# Nanobody variants against the ribosomal silencing factor RsfS

Target, RsfS from Bacilli: MTTALDVNTVLETAVKAIDGKKANNIVALDMRNVSLMADYFVIADAASNRQVQAIVTEVKDKVQAAGGEVKLIEGFQSADWVLVDLGDVIVHVFSTEQRDFYNLERLWHDAPYVDLTTLLIAD

Starting nanobody, numbered sequentially along the chain: EVQLVESGGGLVQPGGSLTLSCAASGFTFSDYIMAWYRQAPGKKRELVAYIAEPGVSVYMKSVKGRFTISRDNAKNSVYLQMNSLRAEDTAVYYCAAIGNYDAESYWGQGTLVTVSS

This is the structural model for those sequences.
């Protein structure tokens, strides 16, 4: 039986990939009771557009290696704001300037933060 | 004075299509995330789609593949192309400009979409 990768595994895989590429300010929002767009949003930024692209590539590679599907990537070329659609998890990777400008988290102020302390590298 | 004026709503049969338009004035359009919300009678208002720039857009799951949000910054307009409409898409649709930081968010008056056999 082939089943879709569990949403919590997708979330964990994406967060670990982002953290492994040293992204800034990694947060995850629990969207399940706030919006019908996804179960989770993951938001991070990086200092350069090249680093944004590297983070996105790592997310794609790690999710696919874990058996998940990457449905869509938007904005990759400019890398000011890249959206990675993993189905029930949507990943937003910004350049730091663009994250500050758009302030996407303000739109979703009612969404609880997911506790990422067990996923982030503590070492 | 800020204005968001929606148009294009109407009555359509299931499986049909409509295009909603929103003309904006009174603010720097290119600085805002533009969005479509909808509210069915007796239901909470829900975000349908938003767009920051062409090619950076997010959709609610039930409309992915059926609806397309777009914007034309030269015309200060945002659009929602709705295809394969279903009864559950029946709602008043609102155009919104989402402010950042201290900026105020703006709302249109709404346009009614009715999907009925």
């Amino acid at each position: 039986m082939t089943t879709a990768l569990d949403v919590n595994t997708v979330l964990e895989t994406a967060v670990k990939a982002i953290d492994g590429k040293k992204a800034n300010n990694i947060v995850a929002l629990d969207m399940r009771n706030v919006s019908l767009m996804a179960d989770y949003f993951v938001i991070a930024d990086a200092a350069s557009n090249r680093q944004v692209q590297a983070i996105v590539t790592e997310v794609k590679d790690k999710v696919q290696a874990a058996g998940g599907e990457v449905k869509l990537i938007e904005g990759f070329q400019s890398a000011d704001w890249v959206l990675v659609d993993l189905g029930d998890v949507i990943v937003h990777v910004f350049s730091t300037e663009q994250r500050d400008f758009y302030n996407l988290e303000r739109l979703w102020h009612d969404a609880p933060y997911v506790d990422l302390t067990t996923l982030l590298i503590a070492d | 004075e800020v204005q968001l004026v929606e148009s294009g709503g109407g009555l359509v049969q299931p499986g049909g299509s409509l295009t909603l338009s929103c003309a904006a004035s009174g603010f720097t359009f290119s600085d805002y995330i533009m969005a479509w919300y909808r509210q069915a009678p007796g239901k909470k208002r829900e975000l349908v789609a938003y767009i920051a720039e062409p090619g950076v857009s997010v959709y609610m799951k039930s409309v992915k593949g059926r609806f397309t949000i777009s914007r034309d910054n030269a015309k200060n307009s945002v659009y929602l192309q709705m295809n394969s409409l279903r009864a559950e898409d029946t709602a008043v649709y609102y155009c919104a400009a989402i402010g950042n930081y201290d900026a105020e968010s703006y709302w249109g008056q709404g346009t009614l979409v009715t999907v009925s056999s």

The structures and the changes in binding described here are all computed predictions, not measurements.

Candidate 1 changes the nanobody's Tyr50 to Phe in CDR2, and predicted binding is much stronger. The ring stays against target Met37, Trp81 and Leu104 and trades Leu107 for Trp108. Some contacts elsewhere drop out, including a backbone hydrogen bond from binder Ala103 to target Arg106. This greasy patch probably prefers a ring with no hydroxyl to bury. The variant becomes the parent sequence.

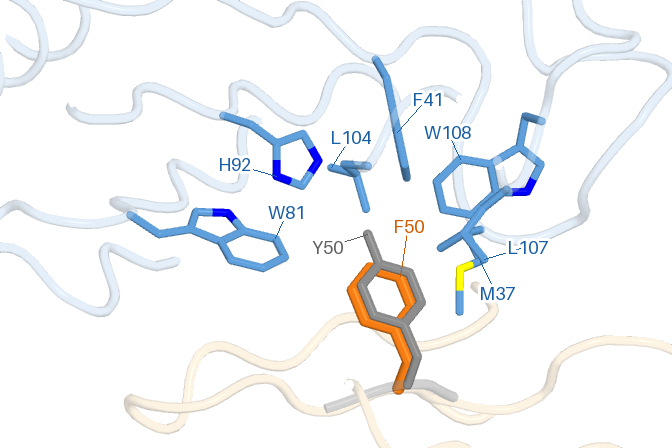
Tyr50 to Phe among target Met37, Trp81, Leu104, Leu107 and Trp108, with the old side chain gray, the new one orange and target residues blue. In every panel, a dashed line is a polar contact in that particular model; the description keeps to bonds found in a majority of the models.

Candidate 2 changes Asn100 to Arg in CDR3 and is predicted to bind worse. Arginine keeps the hydrogen bond to the backbone of target Phe101 and adds packing against Phe101 and Tyr102, but binder Tyr101 loses contact with target Asn103. The longer side chain may unsettle its neighbor.

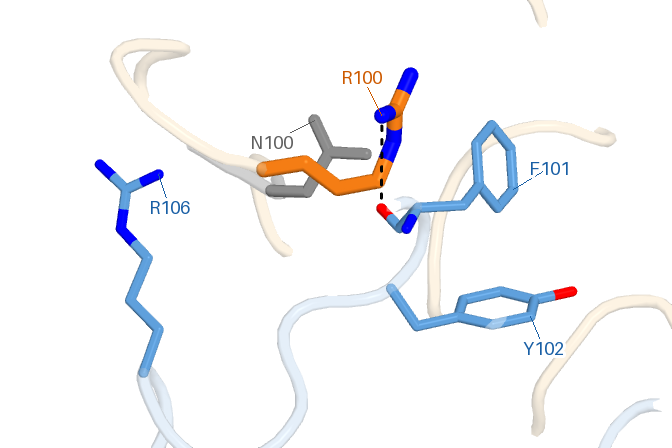
Asn100 to Arg beside target Phe101, Tyr102 and Arg106.

Candidate 3 combines Ile33 to Phe in CDR1 with Tyr59 to Ser in CDR2. Predicted binding is far weaker. In the parent sequence, Ile33 rests against target Trp81 and Tyr102, while Tyr59 only grazes target Met37. The variant cannot be placed reliably, so its contacts are unknown and neither replacement can be singled out.

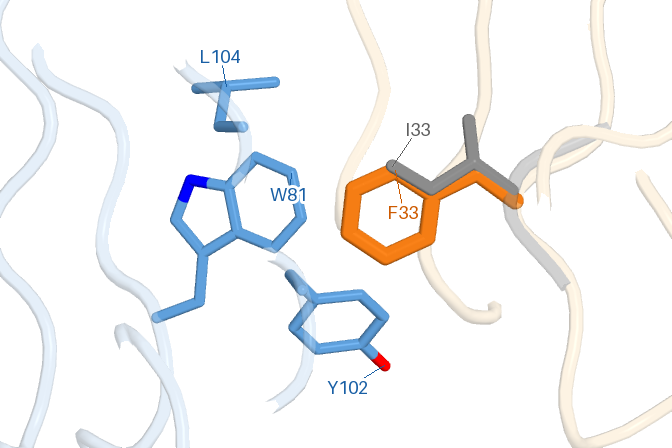
Ile33 to Phe, laid onto the parent's pose, with target Trp81, Tyr102 and Leu104.

Candidate 4, Val56 to Trp in CDR2, is predicted to be very harmful. Valine fits against target Trp81 and Leu83, whereas the variant has no dependable binding pose. An indole is probably too large for this space.

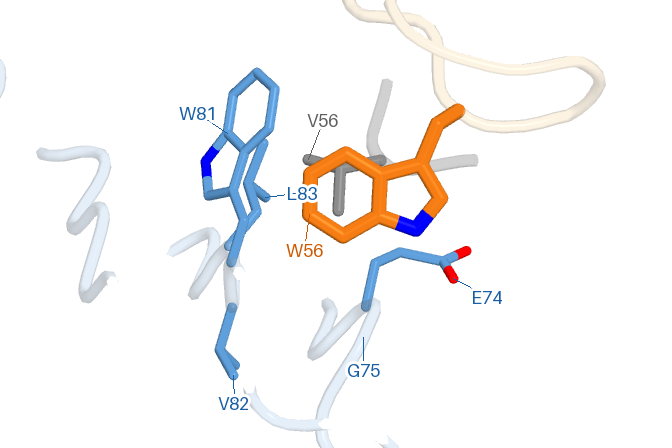
Val56 to Trp near target Glu74, Trp81 and Leu83.

Candidate 5 changes Phe50 to Ile, and predicted binding weakens. The ring's packing gives way to glancing contact with target Met37, Leu104, Leu107 and Trp108, and the Trp81 contact goes. Being hydrophobic seems insufficient here without the reach and flat face of a ring.

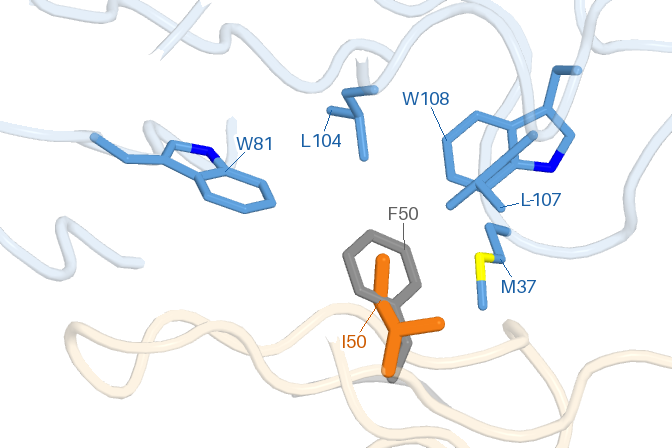
Phe50 to Ile among target Met37, Trp81, Leu104, Leu107 and Trp108.

Candidate 6, Ser57 to Lys in CDR2, leaves predicted binding about the same. The backbone hydrogen bond to target Glu74 persists, and the side-chain hydrogen bond becomes a salt bridge. Binder Tyr101 also stops packing against target Asp100. The charge pair may only repay the cost of shedding water. Serine stays in the parent sequence.

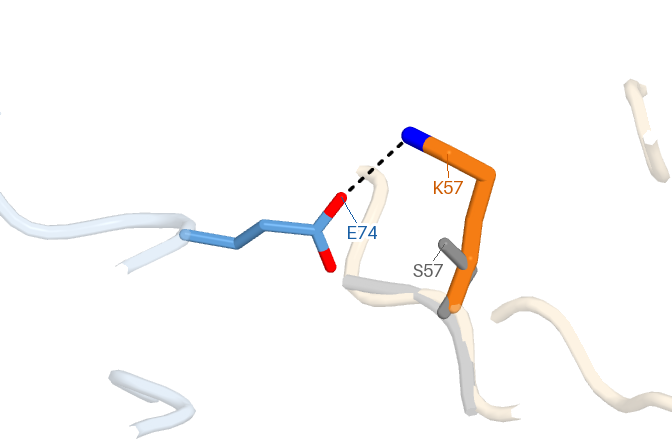
Ser57 to Lys next to target Glu74.

Candidate 7 pairs Gly55 to Lys in CDR2 with Asn100 to Tyr, and is predicted to bind worse. Position 55 skims target Glu74 either way. Tyr100 lies against target Phe101 but lacks asparagine's hydrogen bond to that backbone, and binder Tyr101 comes off target Asn103. The contact changes center on CDR3, though the lysine could also contribute.

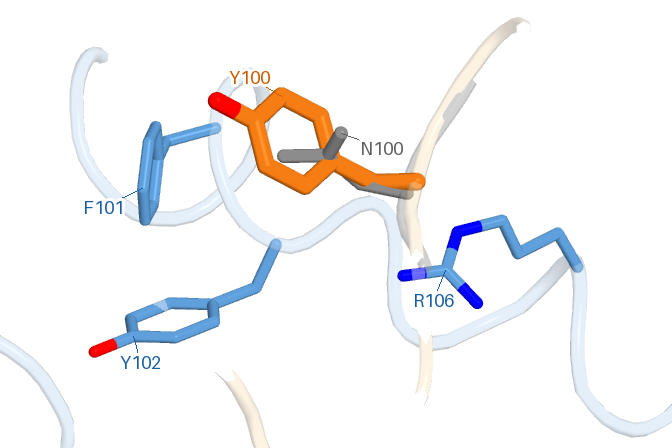
Asn100 to Tyr beside target Phe101, Tyr102 and Arg106.

Candidate 8 changes Val58 to Tyr in CDR2. It is predicted to bind much worse. Valine sits against target Met37, and with tyrosine no trustworthy pose emerges. A plausible reading is that the site has room only for a compact side chain.

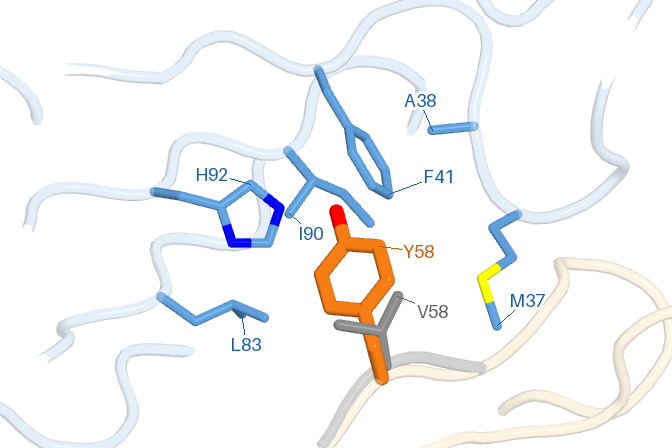
Val58 to Tyr, laid onto the parent's pose, with target Met37, Phe41, Leu83 and Ile90.

Candidate 9 carries Pro54 to Ser in CDR2 and Ile98 to Ala in CDR3, and predicted binding is far weaker. Position 54 remains at the fringe of target Tyr102, while alanine hardly reaches target Leu107, against which isoleucine packs. Binder Asn100 and Tyr101 lose their hydrogen bonds to the target backbone, although binder Leu47 regains target Trp108. Ile98 may brace CDR3, but its effect is not isolated.

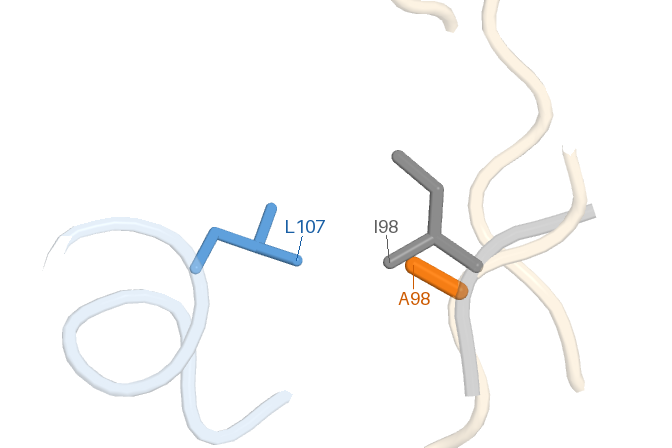
Ile98 to Ala next to target Leu107.

Candidate 10 combines Asp31 to Tyr in CDR1 with Ser57 to His. The pair is predicted to be helpful. Histidine keeps the backbone and side-chain hydrogen bonds to target Glu74 and also packs against it, while Tyr31 touches target Phe101 more lightly than aspartate does. The added packing could explain the gain, but so could removing the charge at 31. Both replacements enter the parent sequence.

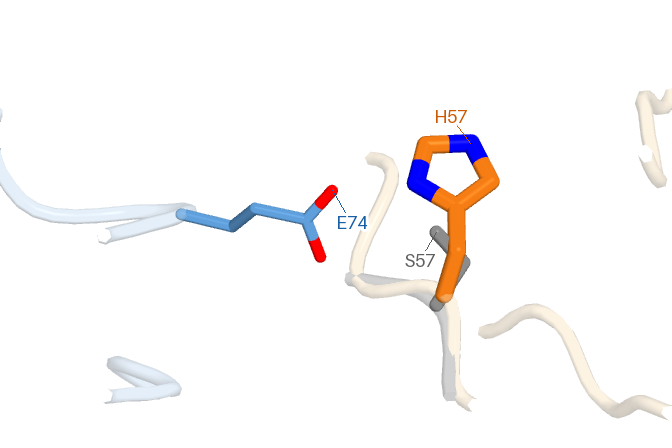
Ser57 to His next to target Glu74.

Candidate 11 changes Tyr31 to His and Ile33 to Val, giving weaker predicted binding. Position 31 still only brushes target Phe101. Valine holds on to target Tyr102 but loses Trp81, which binder Pro54 now contacts. The shorter side chain at 33 is the likelier cause, though the two are not tested separately.

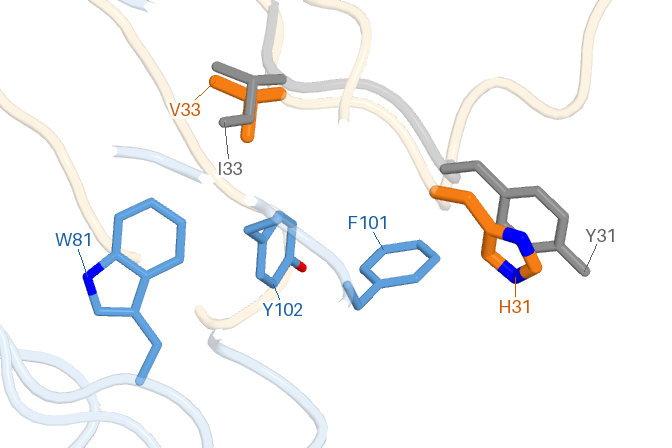
Ile33 to Val and Tyr31 to His with target Trp81, Phe101 and Tyr102.

Candidate 12, Tyr31 to Phe, is predicted to be harmless but no better. Phenylalanine settles more closely against target Phe101, which suggests that neither this contact nor the hydroxyl counts for much. The parent sequence keeps tyrosine.

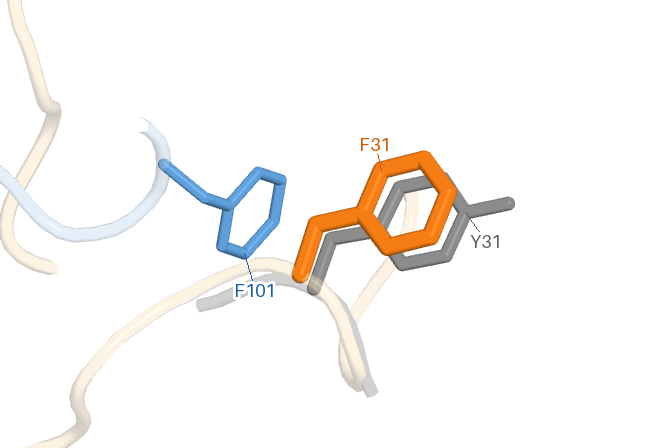
Tyr31 to Phe beside target Phe101.

Candidate 13 changes Asn100 to Pro and is predicted to bind better. Proline gives up the hydrogen bond to target Phe101 and packs against that residue instead. Binder Tyr101 now packs there too, forms a backbone-to-backbone hydrogen bond with it, and swaps its packing against target Asn103 for a backbone hydrogen bond. Proline's rigid ring probably holds CDR3 in a shape that favors this pairing. Pro100 joins the parent sequence.

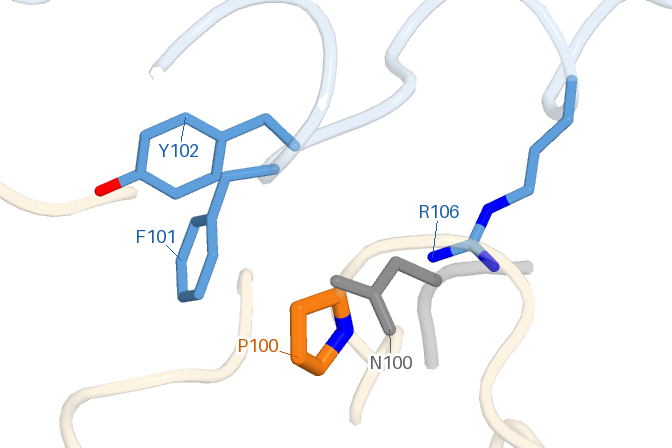
Asn100 to Pro beside target Phe101, Tyr102 and Arg106.

Candidate 14 changes Tyr31 to Met, with predicted binding essentially unchanged. With Pro100 present, tyrosine leans on target Phe101, and methionine does likewise, so a ring appears unnecessary. The replacement is not carried forward.

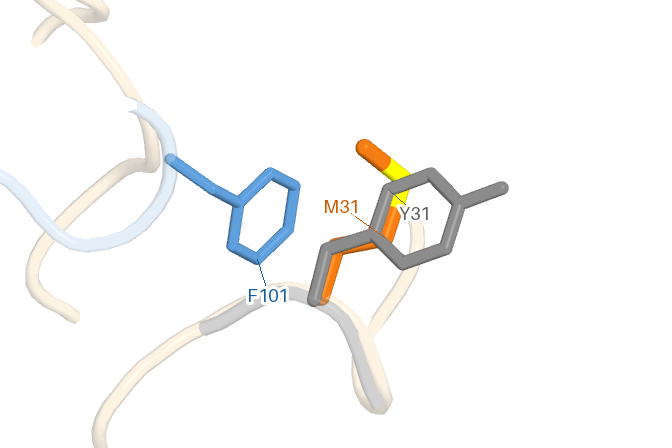
Tyr31 to Met beside target Phe101.

Candidate 15 makes two CDR3 replacements, Pro100 to Leu and Asp102 to Glu. Predicted binding is much weaker. Leucine reaches target Tyr102 as well as Phe101, but glutamate loses aspartate's hydrogen bond to target Asn103 and finds no stable partner. Binder Tyr101 loses its backbone pairing with target Phe101 and its packing against Asp100, and binder Ile33 leaves target Trp81. Either replacement could be distorting the loop.

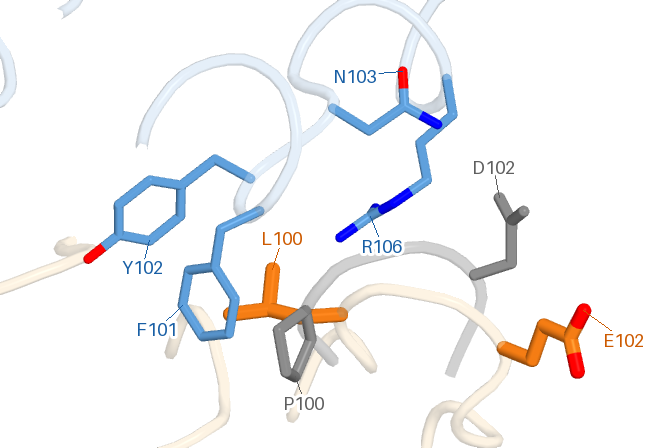
Pro100 to Leu and Asp102 to Glu with target Phe101, Tyr102, Asn103 and Arg106.

Candidate 16, Val56 to His with Asp102 to Ser, is predicted to bind far worse. The nanobody docks differently. Position 56 moves from target Trp81 and Leu83 to Leu107, where it packs and hydrogen bonds to the backbone. Position 102 leaves target Asn103 for faint contact with Glu74 and Leu83. The shift suggests that the original fit no longer works, perhaps because a polar ring suits valine's hydrophobic site poorly, though the serine may share the blame.

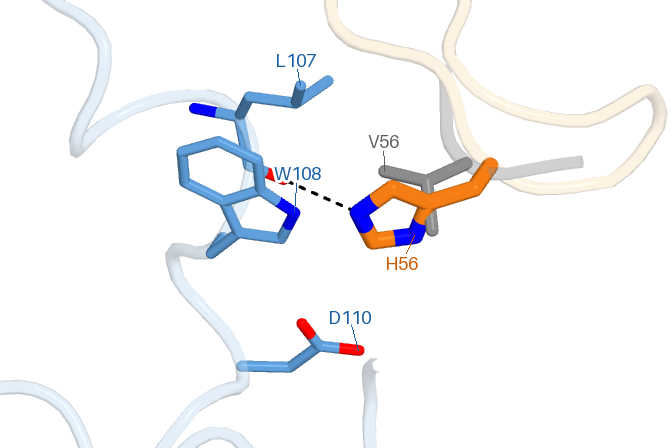
Val56 to His, with the parent laid onto the new pose, near target Leu107, Trp108 and Asp110.

Candidate 17 changes Tyr59 to Asn, which is predicted to be very harmful. Both residues scarcely meet target Met37, so the contacts do not explain it. Tyrosine might support the nanobody's own structure around CDR2, an idea that also fits candidate 3.

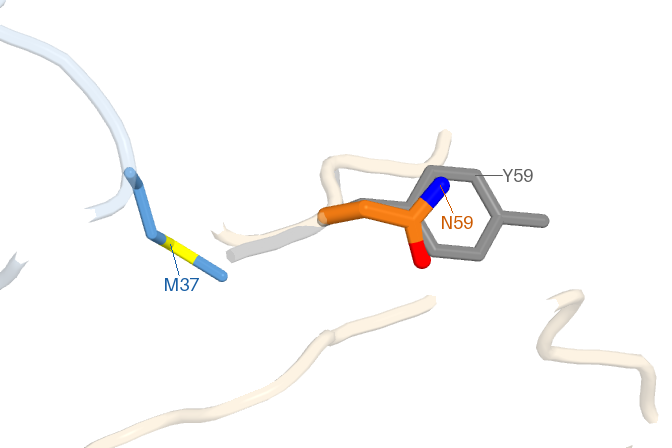
Tyr59 to Asn near target Met37.

Candidate 18 pairs Glu53 to Val in CDR2 with Pro100 to Ile, and predicted binding is far weaker. Binder Val53, Ile100 and Ala52 all gain packing against target Tyr102. As in candidate 15, however, binder Tyr101 loses its backbone bond to target Phe101 and its contact with Asp100, and binder Ile33 loses target Trp81. Both candidates remove proline, making that the likely common cause, although neither does so alone.

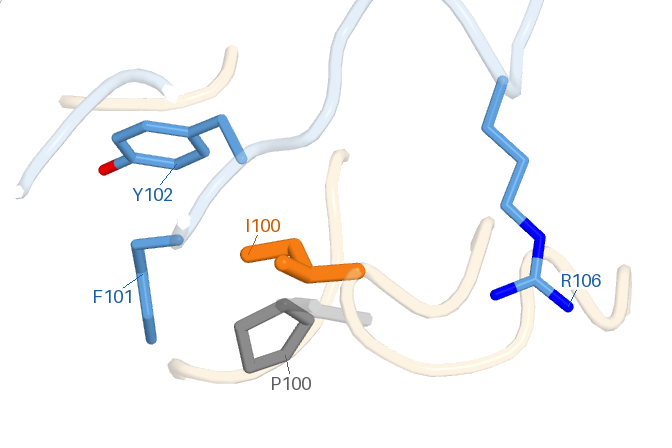
Pro100 to Ile beside target Phe101, Tyr102 and Arg106.

Candidate 19, Pro54 to Gln, is predicted to bind worse. Proline lightly touches target Gly75, Ser78, Trp81 and Tyr102, whereas glutamine hydrogen bonds to Tyr102. That bond may not make up for a looser CDR2 turn, and proline stays.

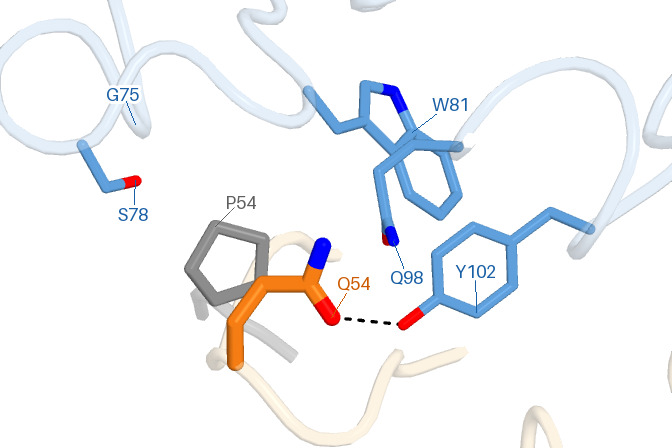
Pro54 to Gln among target Gly75, Ser78, Trp81 and Tyr102.

The best design overall is candidate 13, which carries Asp31 to Tyr, Tyr50 to Phe, Ser57 to His and Asn100 to Pro. It has a confidently modelled interface and is predicted to bind far better than the starting nanobody.

Final sequence: EVQLVESGGGLVQPGGSLTLSCAASGFTFSYYIMAWYRQAPGKKRELVAFIAEPGVHVYMKSVKGRFTISRDNAKNSVYLQMNSLRAEDTAVYYCAAIGPYDAESYWGQGTLVTVSS

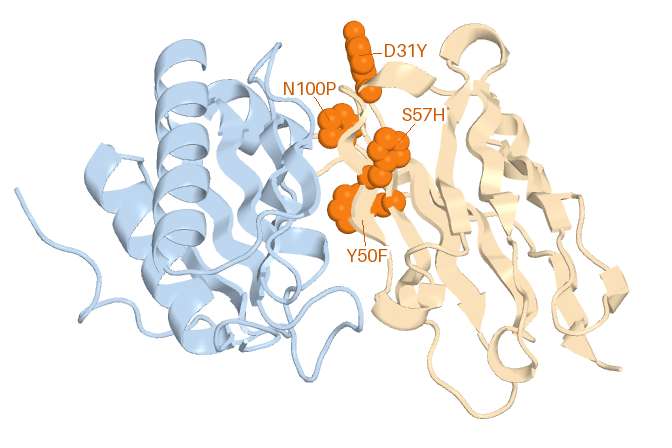
The final complex, with the target pale blue, the nanobody pale orange and side chains that differ from the start as orange spheres.

Against RsfS, the predictions favor a closely fitted hydrophobic center. Binder Phe50 covers target Met37, Trp81, Leu104 and Trp108, and does better than tyrosine or isoleucine. The binder's aliphatic Ile33, Val56, Val58 and Ile98 complete the packing. Around it, binder His57 hydrogen bonds to target Glu74, and framework Lys61 and Lys64, which are never varied, form salt bridges with target Asp39, Asp88 and Asp85. In CDR3, the favored arrangement has Pro100 followed by Tyr101 and Asp102, with the loop hydrogen bonding to target Phe101, Asn103 and Arg106. Binder position 31 is permissive, accepting tyrosine, phenylalanine or methionine.

The predictions argue against large rings at binder positions 56 and 58, and against replacing Pro54 or Tyr59 despite their slight contact with the target. Less certainly, since the evidence comes from paired replacements, they discourage shortening Ile33 or Ile98 and giving up Pro100. Extra contact with target Tyr102 is a poor goal in itself, as every candidate that gains it is predicted to bind worse.